# Minibinder mutations against a bacterial DUF3052 domain-containing protein

The target was a bacterial DUF3052 domain-containing protein.

Target sequence: MTPYALASLPAMLGIRAGSKVSVINPPRGFVQKLNPLPDGVEFLITAQTGLDVILFFSQDAKELVQRLPALARAMALTGGIWVCWPGGEGIKTSLSEDFVRQAALDIGLVDNKICIIDSTWTGLRLVRRPRGRLDKPEGRKQAPAQA

Starting minibinder: MSDEEKQLELMYKRAFDFLKDEKERGFSREELIERGRKYLKEKFGDFPIMDEAYAFVIDMVLAKL

The predicted pose of the binder on its target:
């Protein structure tokens, strides 16, 4: 037993009161581990947009690469995607932290947090890149603020 | 090993790698403590309830370096 308190799993995953959350392919019992939840948390499918927290469980690198762009489009501007992969003996996976980080970079996301989900699963949080300077329009006629 | 112990071990391993590099760059012990705290909060969350856990991890890392 550790002598020091840790934040709850929902807190570490960024689930707050009123959060819009999607959970994809969770292992048995995962959603129960999120209790007690903050008030007003909504579980939604990824066809919705504006999701605050997306939890994506996968063992397959091809699945991640195929799904990740759509997940990025479903998340809120300030939201995040937790890609969760399993570890340990006897578990076959083509995913690793380095693979997930690179897959994120390939579509313009970056990782900013990591979390032990449970004894089997580790998660890496992917977010939109922080914006640098805004691009300026090409200089001629003034158009609305876009390239 | 419990989920909590695994989480603490992950924090230790990441802080060790980070602070080893910072020490090689010449930061003082006081600077290592502050930089380690900022690093852990960035990677694992800025939760006041975890401040003691972060301080404990940093102390363990610095004792080992």
């Amino acid at each position: 037993m550790t002598p020091y308190a840790l934040a709850s799993l929902p807190a570490m995953l960024g689930i707050r009161a009123g959060s819009k959350v999607s959970v994809i392919n969770p292992p048995r019992g995962f959603v129960q581990k999120l209790n007690p939840l903050p008030d007003g948390v909504e579980f939604l499918i990824t066809a919705q947009t504006g999701l605050d927290v997306i939890l994506f469980f996968s063992q397959d690198a091809k699945e991640l690469v195929q799904r990740l762009p759509a997940l990025a489009r479903a998340m809120a501007l300030t939201g995040g995607i937790w890609v969760c992969w399993p570890g340990g003996e006897g578990i076959k996976t083509s995913l690793s932290e380095d693979f997930v980080r690179q897959a994120a970079l390939d579509i313009g996301l970056v990782d900013n947090k990591i979390c032990i989900i449970d004894s089997t699963w580790t998660g890496l949080r992917l977010v939109r890149r922080p914006r640098g300077r805004l691009d300026k329009p090409e200089g001629r006629k003034q158009a609305p603020a876009q390239a | 090993m419990s989920d909590e112990e695994k989480q603490l071990e992950l924090m230790y391993k990441r802080a060790f790698d980070f602070l080893k590099d910072e020490k090689e760059r010449g930061f003082s012990r006081e600077e290592l403590i502050e930089r380690g705290r900022k690093y852990l909060k960035e990677k694992f969350g800025d939760f006041p309830i975890m401040d003691e856990a972060y301080a404990f991890v940093i102390d363990m890392v610095l004792a080992k370096l």

All structures and binding outcomes here were computed predictions, not experimental measurements.

## I49M, A53V and F56M

The first mutant combined I49M, A53V and F56M in helix 3 and was far inferior by the score to its parent, the starting design. Binder I49 had packed against target A5 and A7, and F56 against target Y4, while A53 had only grazed this segment. The mutant could not be placed reliably, leaving the responsible mutation unclear.

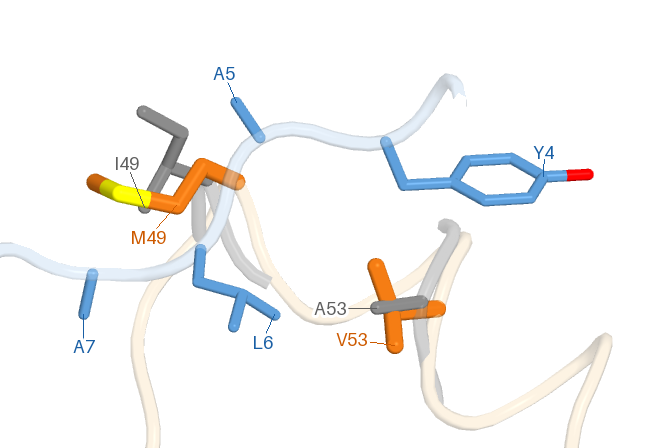
I49M and A53V beside target Y4, A5, L6 and A7, with old side chains gray, new ones orange and target residues blue. These views use one predicted model apiece and draw its polar contacts as dashes; some don't hold up in repeat predictions, and the text doesn't count them.

## E4V, E5D and F47R

With E4V and E5D in helix 1 and F47R in a loop, the modelled interaction got much weaker. In the parent, E4 touched target L6, E5 hydrogen-bonded to the target M1 backbone, and F47 lay against target A7, A11 and M12. Arginine plausibly suited that nonpolar patch poorly, but no dependable complex emerged to check this.

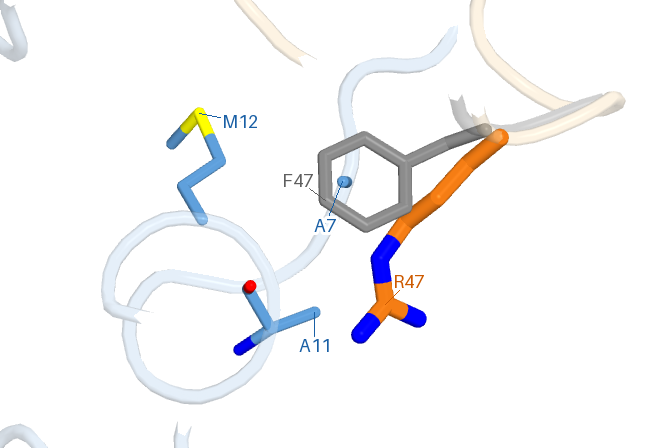
F47R laid onto the parent's pose, near target A7, A11 and M12.

## D3F and I49E

D3F in helix 1 and I49E in helix 3 left the modelled interaction about the same, and the parent was retained. Binder F3 traded a salt bridge to target K33 and a hydrogen bond to the S119 backbone for wider packing along target I116 to D118, perhaps an even exchange. Binder E49 still touched target A7 but no longer A5.

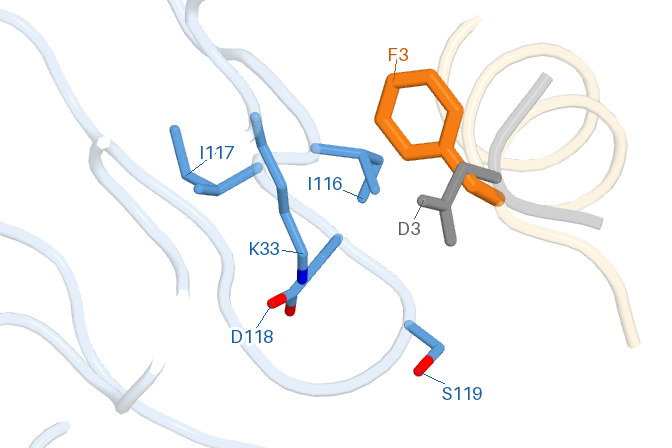
D3F with target K33, I116, I117, D118 and S119.

## E4D, E42R and K43L

The mutant carrying E4D in helix 1 with E42R and K43L in helix 2 was superior by the score and became the parent. Binder positions 42 and 43 kept their backbone hydrogen bonds to target K113 and I114, and L43 added packing against both. Binder D4 touched target T2 as well as L6. Leucine's nonpolar contact was a plausible source of the gain, although the three mutations were not separated.

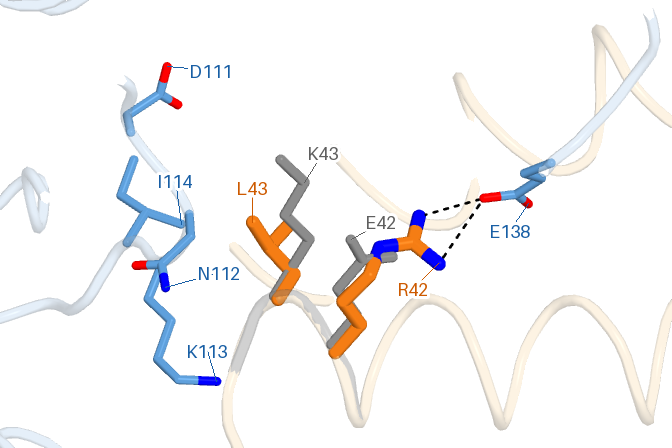
K43L and E42R near target N112, K113 and I114.

## M60E

M60E alone, in helix 3, made the modelled interaction stronger and was carried forward. Neither methionine nor glutamate touched the target consistently, so the contacts did not explain the improvement.

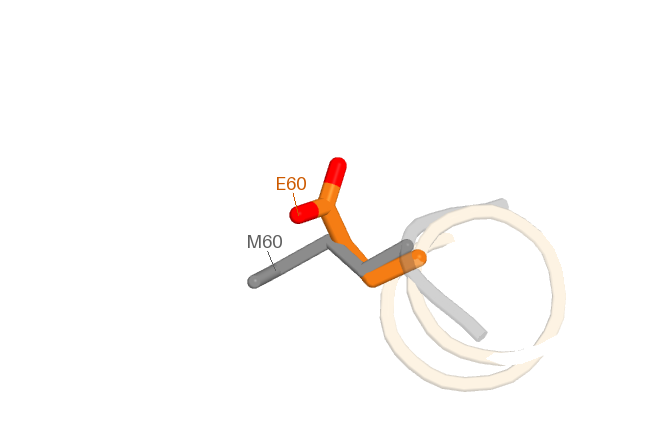
M60E, with no target residue close enough to be drawn.

## D4V, R25W and I49L

Combining D4V and R25W in helix 1 with I49L in helix 3 gave an expected weaker binder, which was set aside. Binder V4 still met target L6, W25 reached target A143, and L49 added target L6 to its neighbours A5 and A7. Elsewhere, binder L8 lost target T2. The added nonpolar contacts brought no net benefit, and no single cause stood out.

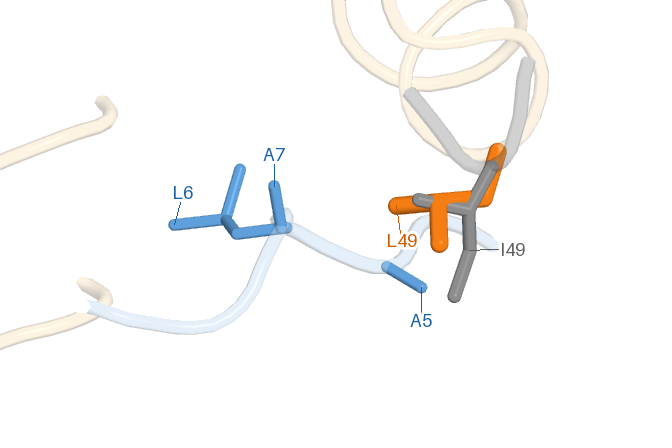
I49L beside target A5, L6 and A7.

## L8Y, G45D and F56M

L8Y in helix 1, G45D in a loop and F56M in helix 3 together were far inferior by the score. In the parent, L8 rested on target T2, F56 rested on target Y4, and G45 skimmed target K113. The mutant had no reliable binding arrangement. Crowding by tyrosine, loss of glycine's flexibility or removal of the ring at position 56 could each have contributed.

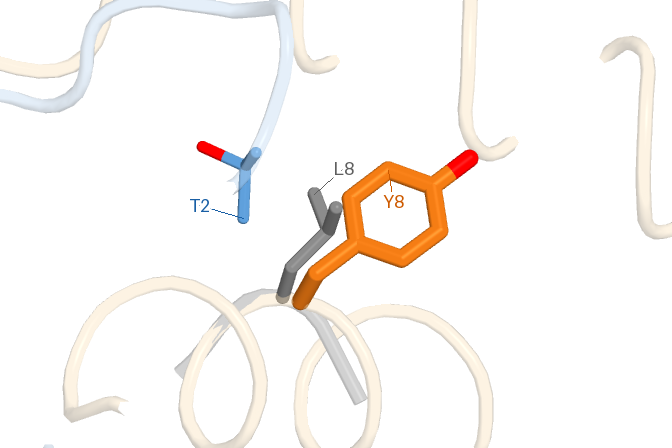
L8Y laid onto the parent's pose, next to target T2.

## F27Y, L43S and F56K

The modelled interaction got weaker with the loop mutation F27Y, L43S in helix 2 and F56K in helix 3. Binder S43 kept the backbone hydrogen bond to target I114 but stopped packing against K113 and I114, probably because serine was too small. Binder K56 still met target Y4, position 27 had no lasting contact either way, and binder L8 lost target T2. The parent stayed.

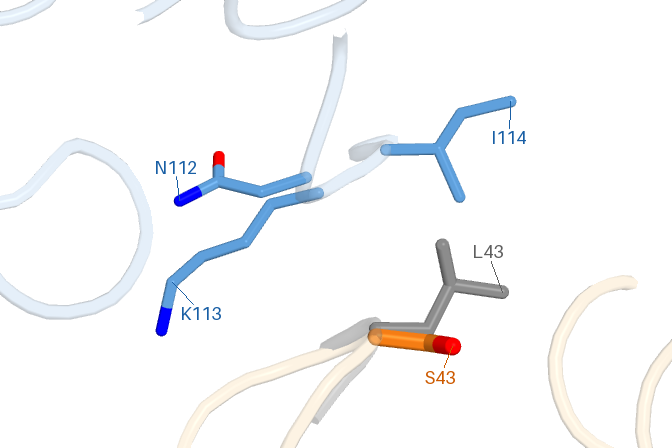
L43S with target N112, K113 and I114.

## L8I and R14K

L8I and R14K, both in helix 1, produced an expected stronger binder that became the new parent. Binder I8 kept target T2 and also reached L6. Binder K14 preserved the salt bridge to target E97 and added packing against I114, despite lying near the like charge of target R101. Either mutation, or both, may have helped by fitting more closely against these nonpolar side chains.

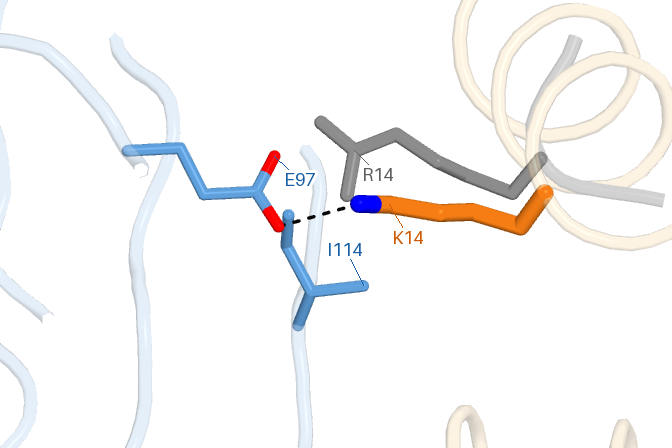
R14K beside target E97 and I114.

## D4E and L43E

The mutant with D4E in helix 1 and L43E in helix 2 was inferior by the score and was dropped. Binder position 4 touched target L6 as before. Binder E43 retained its backbone hydrogen bond but lost the packing against target K113 and I114, and binder R42 lost its hydrogen bond to K113. A negative charge near that lysine apparently could not replace leucine's packing.

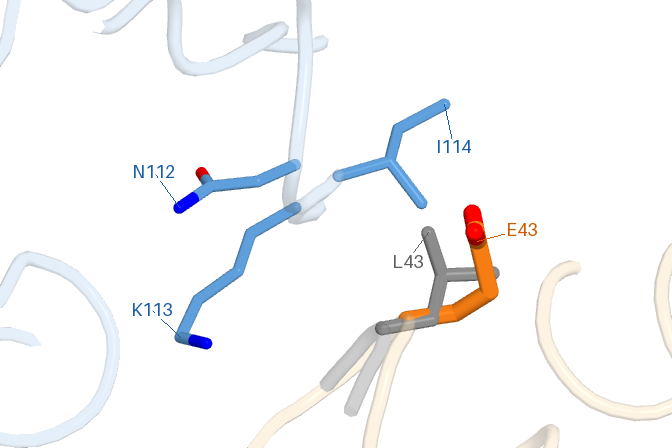
L43E near target N112, K113 and I114.

## Q7Y and I49W

A much weaker binder was expected from Q7Y in helix 1 paired with I49W in helix 3. The parent's Q7 had packed against target L6 and I116 and hydrogen-bonded to the I116 backbone, while its I49 lay on target A5 and A7. No trustworthy pose was found for the mutant. The bulky rings may not have fitted, and tyrosine may have forfeited glutamine's hydrogen bond.

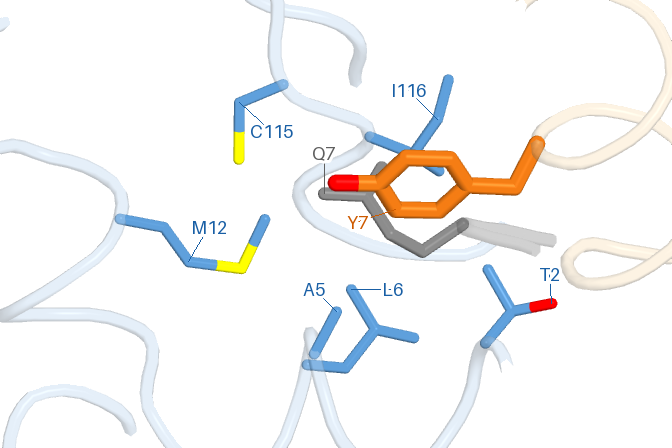
Q7Y among target T2, A5, L6, M12, C115 and I116.

## K41L and E52R

K41L in helix 2 and E52R in helix 3 were about level with the parent by the score and were not adopted. Binder position 41 remained at the fringe of target K113. Position 52 packed against target Y4 with either charge, suggesting that this contact depended little on charge.

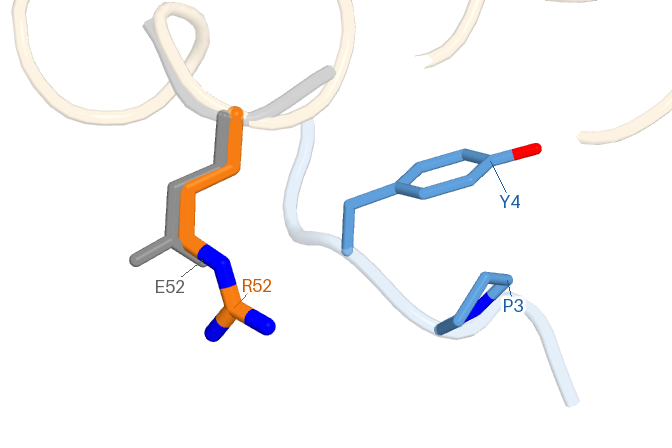
E52R beside target P3 and Y4.

## K14Y

The single helix 1 mutation K14Y weakened the modelled interaction. Tyrosine still packed against target I114, but the salt bridge to target E97 became a hydrogen bond. Since arginine and lysine had both formed that bridge, a positive charge seemed preferable here, and the parent kept K14.

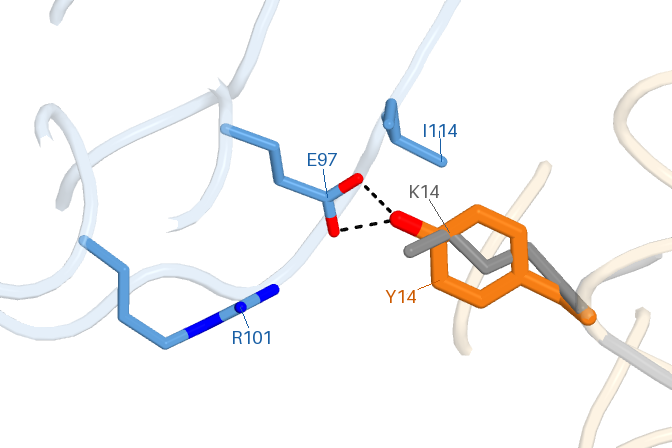
K14Y with target E97, R101 and I114.

## L10F and F27I

With L10F in helix 1 and F27I in a loop, the mutant was far inferior by the score. Binder F10 kept target I114 and I116 and reached T122, while I27 lost the contact F27 had made with target A143 in this parent. Binder K6 also lost target I116, and binder R42 its hydrogen bond to target K113. The larger residue at position 10 may have pushed the binder away from the target strand.

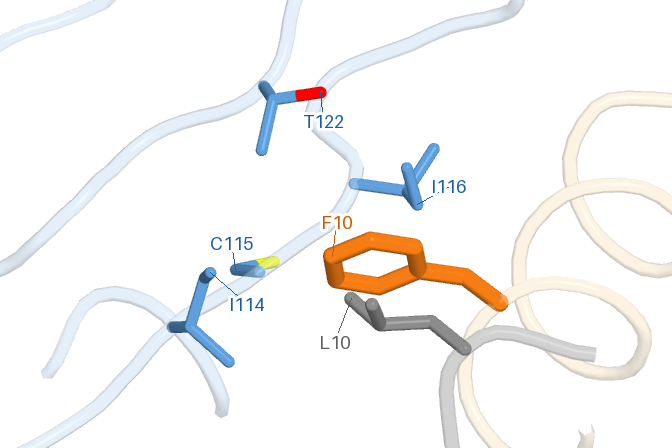
L10F against target I114, C115, I116 and T122.

## L43D

On its own, L43D in helix 2 made the modelled interaction much weaker. The backbone hydrogen bond to target I114 survived, but packing against target K113 and I114 disappeared, and binder M50 lost target M12. This isolated mutation supported what the serine and glutamate mutants had suggested: the site favored a nonpolar side chain in addition to the backbone bond.

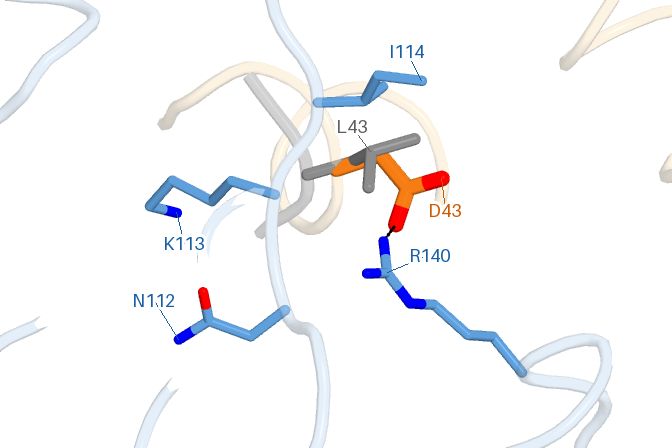
L43D near target N112, K113, I114 and R140.

## D3E and M50Q

Predicted binding was essentially unchanged by D3E in helix 1 and M50Q in helix 3, so the parent remained. Binder E3 kept the salt bridge to target K33 but lost the hydrogen bond to target S119. Binder Q50 exchanged packing against target M12 for a hydrogen bond to the A7 backbone, and binder E5 lost its bond to target M1. Gains and losses may have balanced.

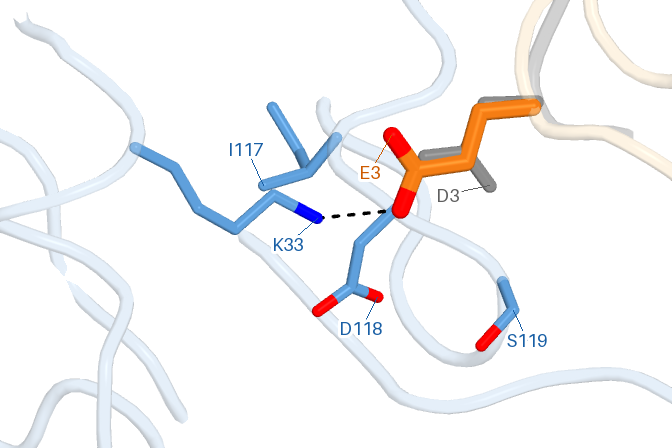
D3E with target K33, I117, D118 and S119.

## D4E, L10F and F56K

D4E and L10F in helix 1, together with F56K in helix 3, gave a mutant expected to be a far weaker binder. Binder E4 and K56 kept target L6 and Y4 respectively, F10 again reached target T122, and I8 gained target Y4. However, binder K6, K14 and R42 lost their respective contacts with target I116, I114 and K113. Similar losses in both L10F mutants pointed to phenylalanine, though it was never tested alone.

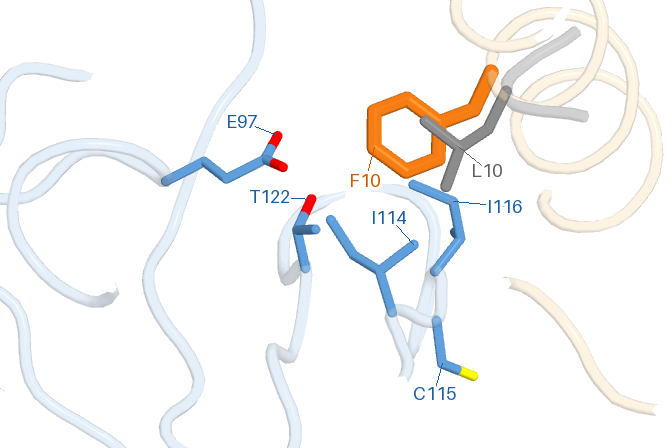
L10F among target E97, I114, C115, I116 and T122.

## The final design

The best design carried E4D, L8I, R14K, E42R, K43L and M60E. It was far superior to the starting design by the score, and its interface was predicted with confidence.

Final sequence: MSDDEKQIELMYKKAFDFLKDEKERGFSREELIERGRKYLKRLFGDFPIMDEAYAFVIDEVLAKL

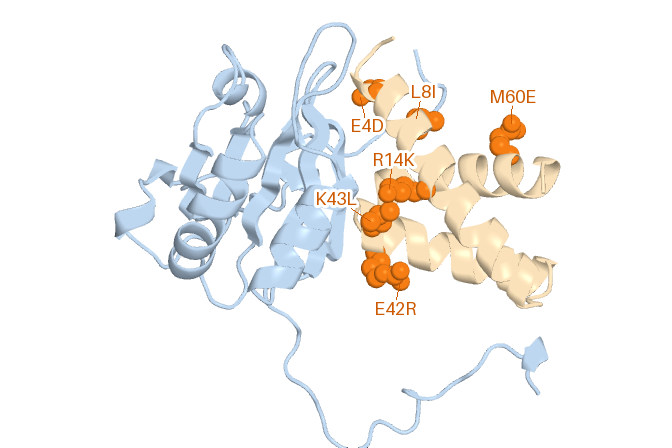
The whole final complex, with the target pale blue, the binder pale orange and side chains that differ from the start as orange spheres.

## What the target wanted from a binder

The predictions favored close packing along the target strand from K113 to I116. Leucine suited binder position 43, where aspartate was strongly disfavored and mutants carrying serine or glutamate also fell behind. Binder L10 and F44 covered target I114, and Q7 combined packing with a hydrogen bond to the target I116 backbone. Binder position 14 favored a positive side chain facing target E97 over tyrosine.

The target's N-terminal segment was held largely by nonpolar binder residues: I8 on target T2 and L6, F47, I49 and M50 around target A7, and F56 on target Y4. Every mutant that replaced F47 or F56 fared worse, though always alongside other mutations. Binder positions 3, 41, 50 and 52 appeared more tolerant, and glutamate was favored at 60 without any steady contact.

Overall, the predictions favored modest changes that extended packing while preserving backbone hydrogen bonds. They argued against small polar or acidic residues at binder position 43 and, on the less direct evidence of combined mutations, against aromatic bulk at 7, 8 and 10.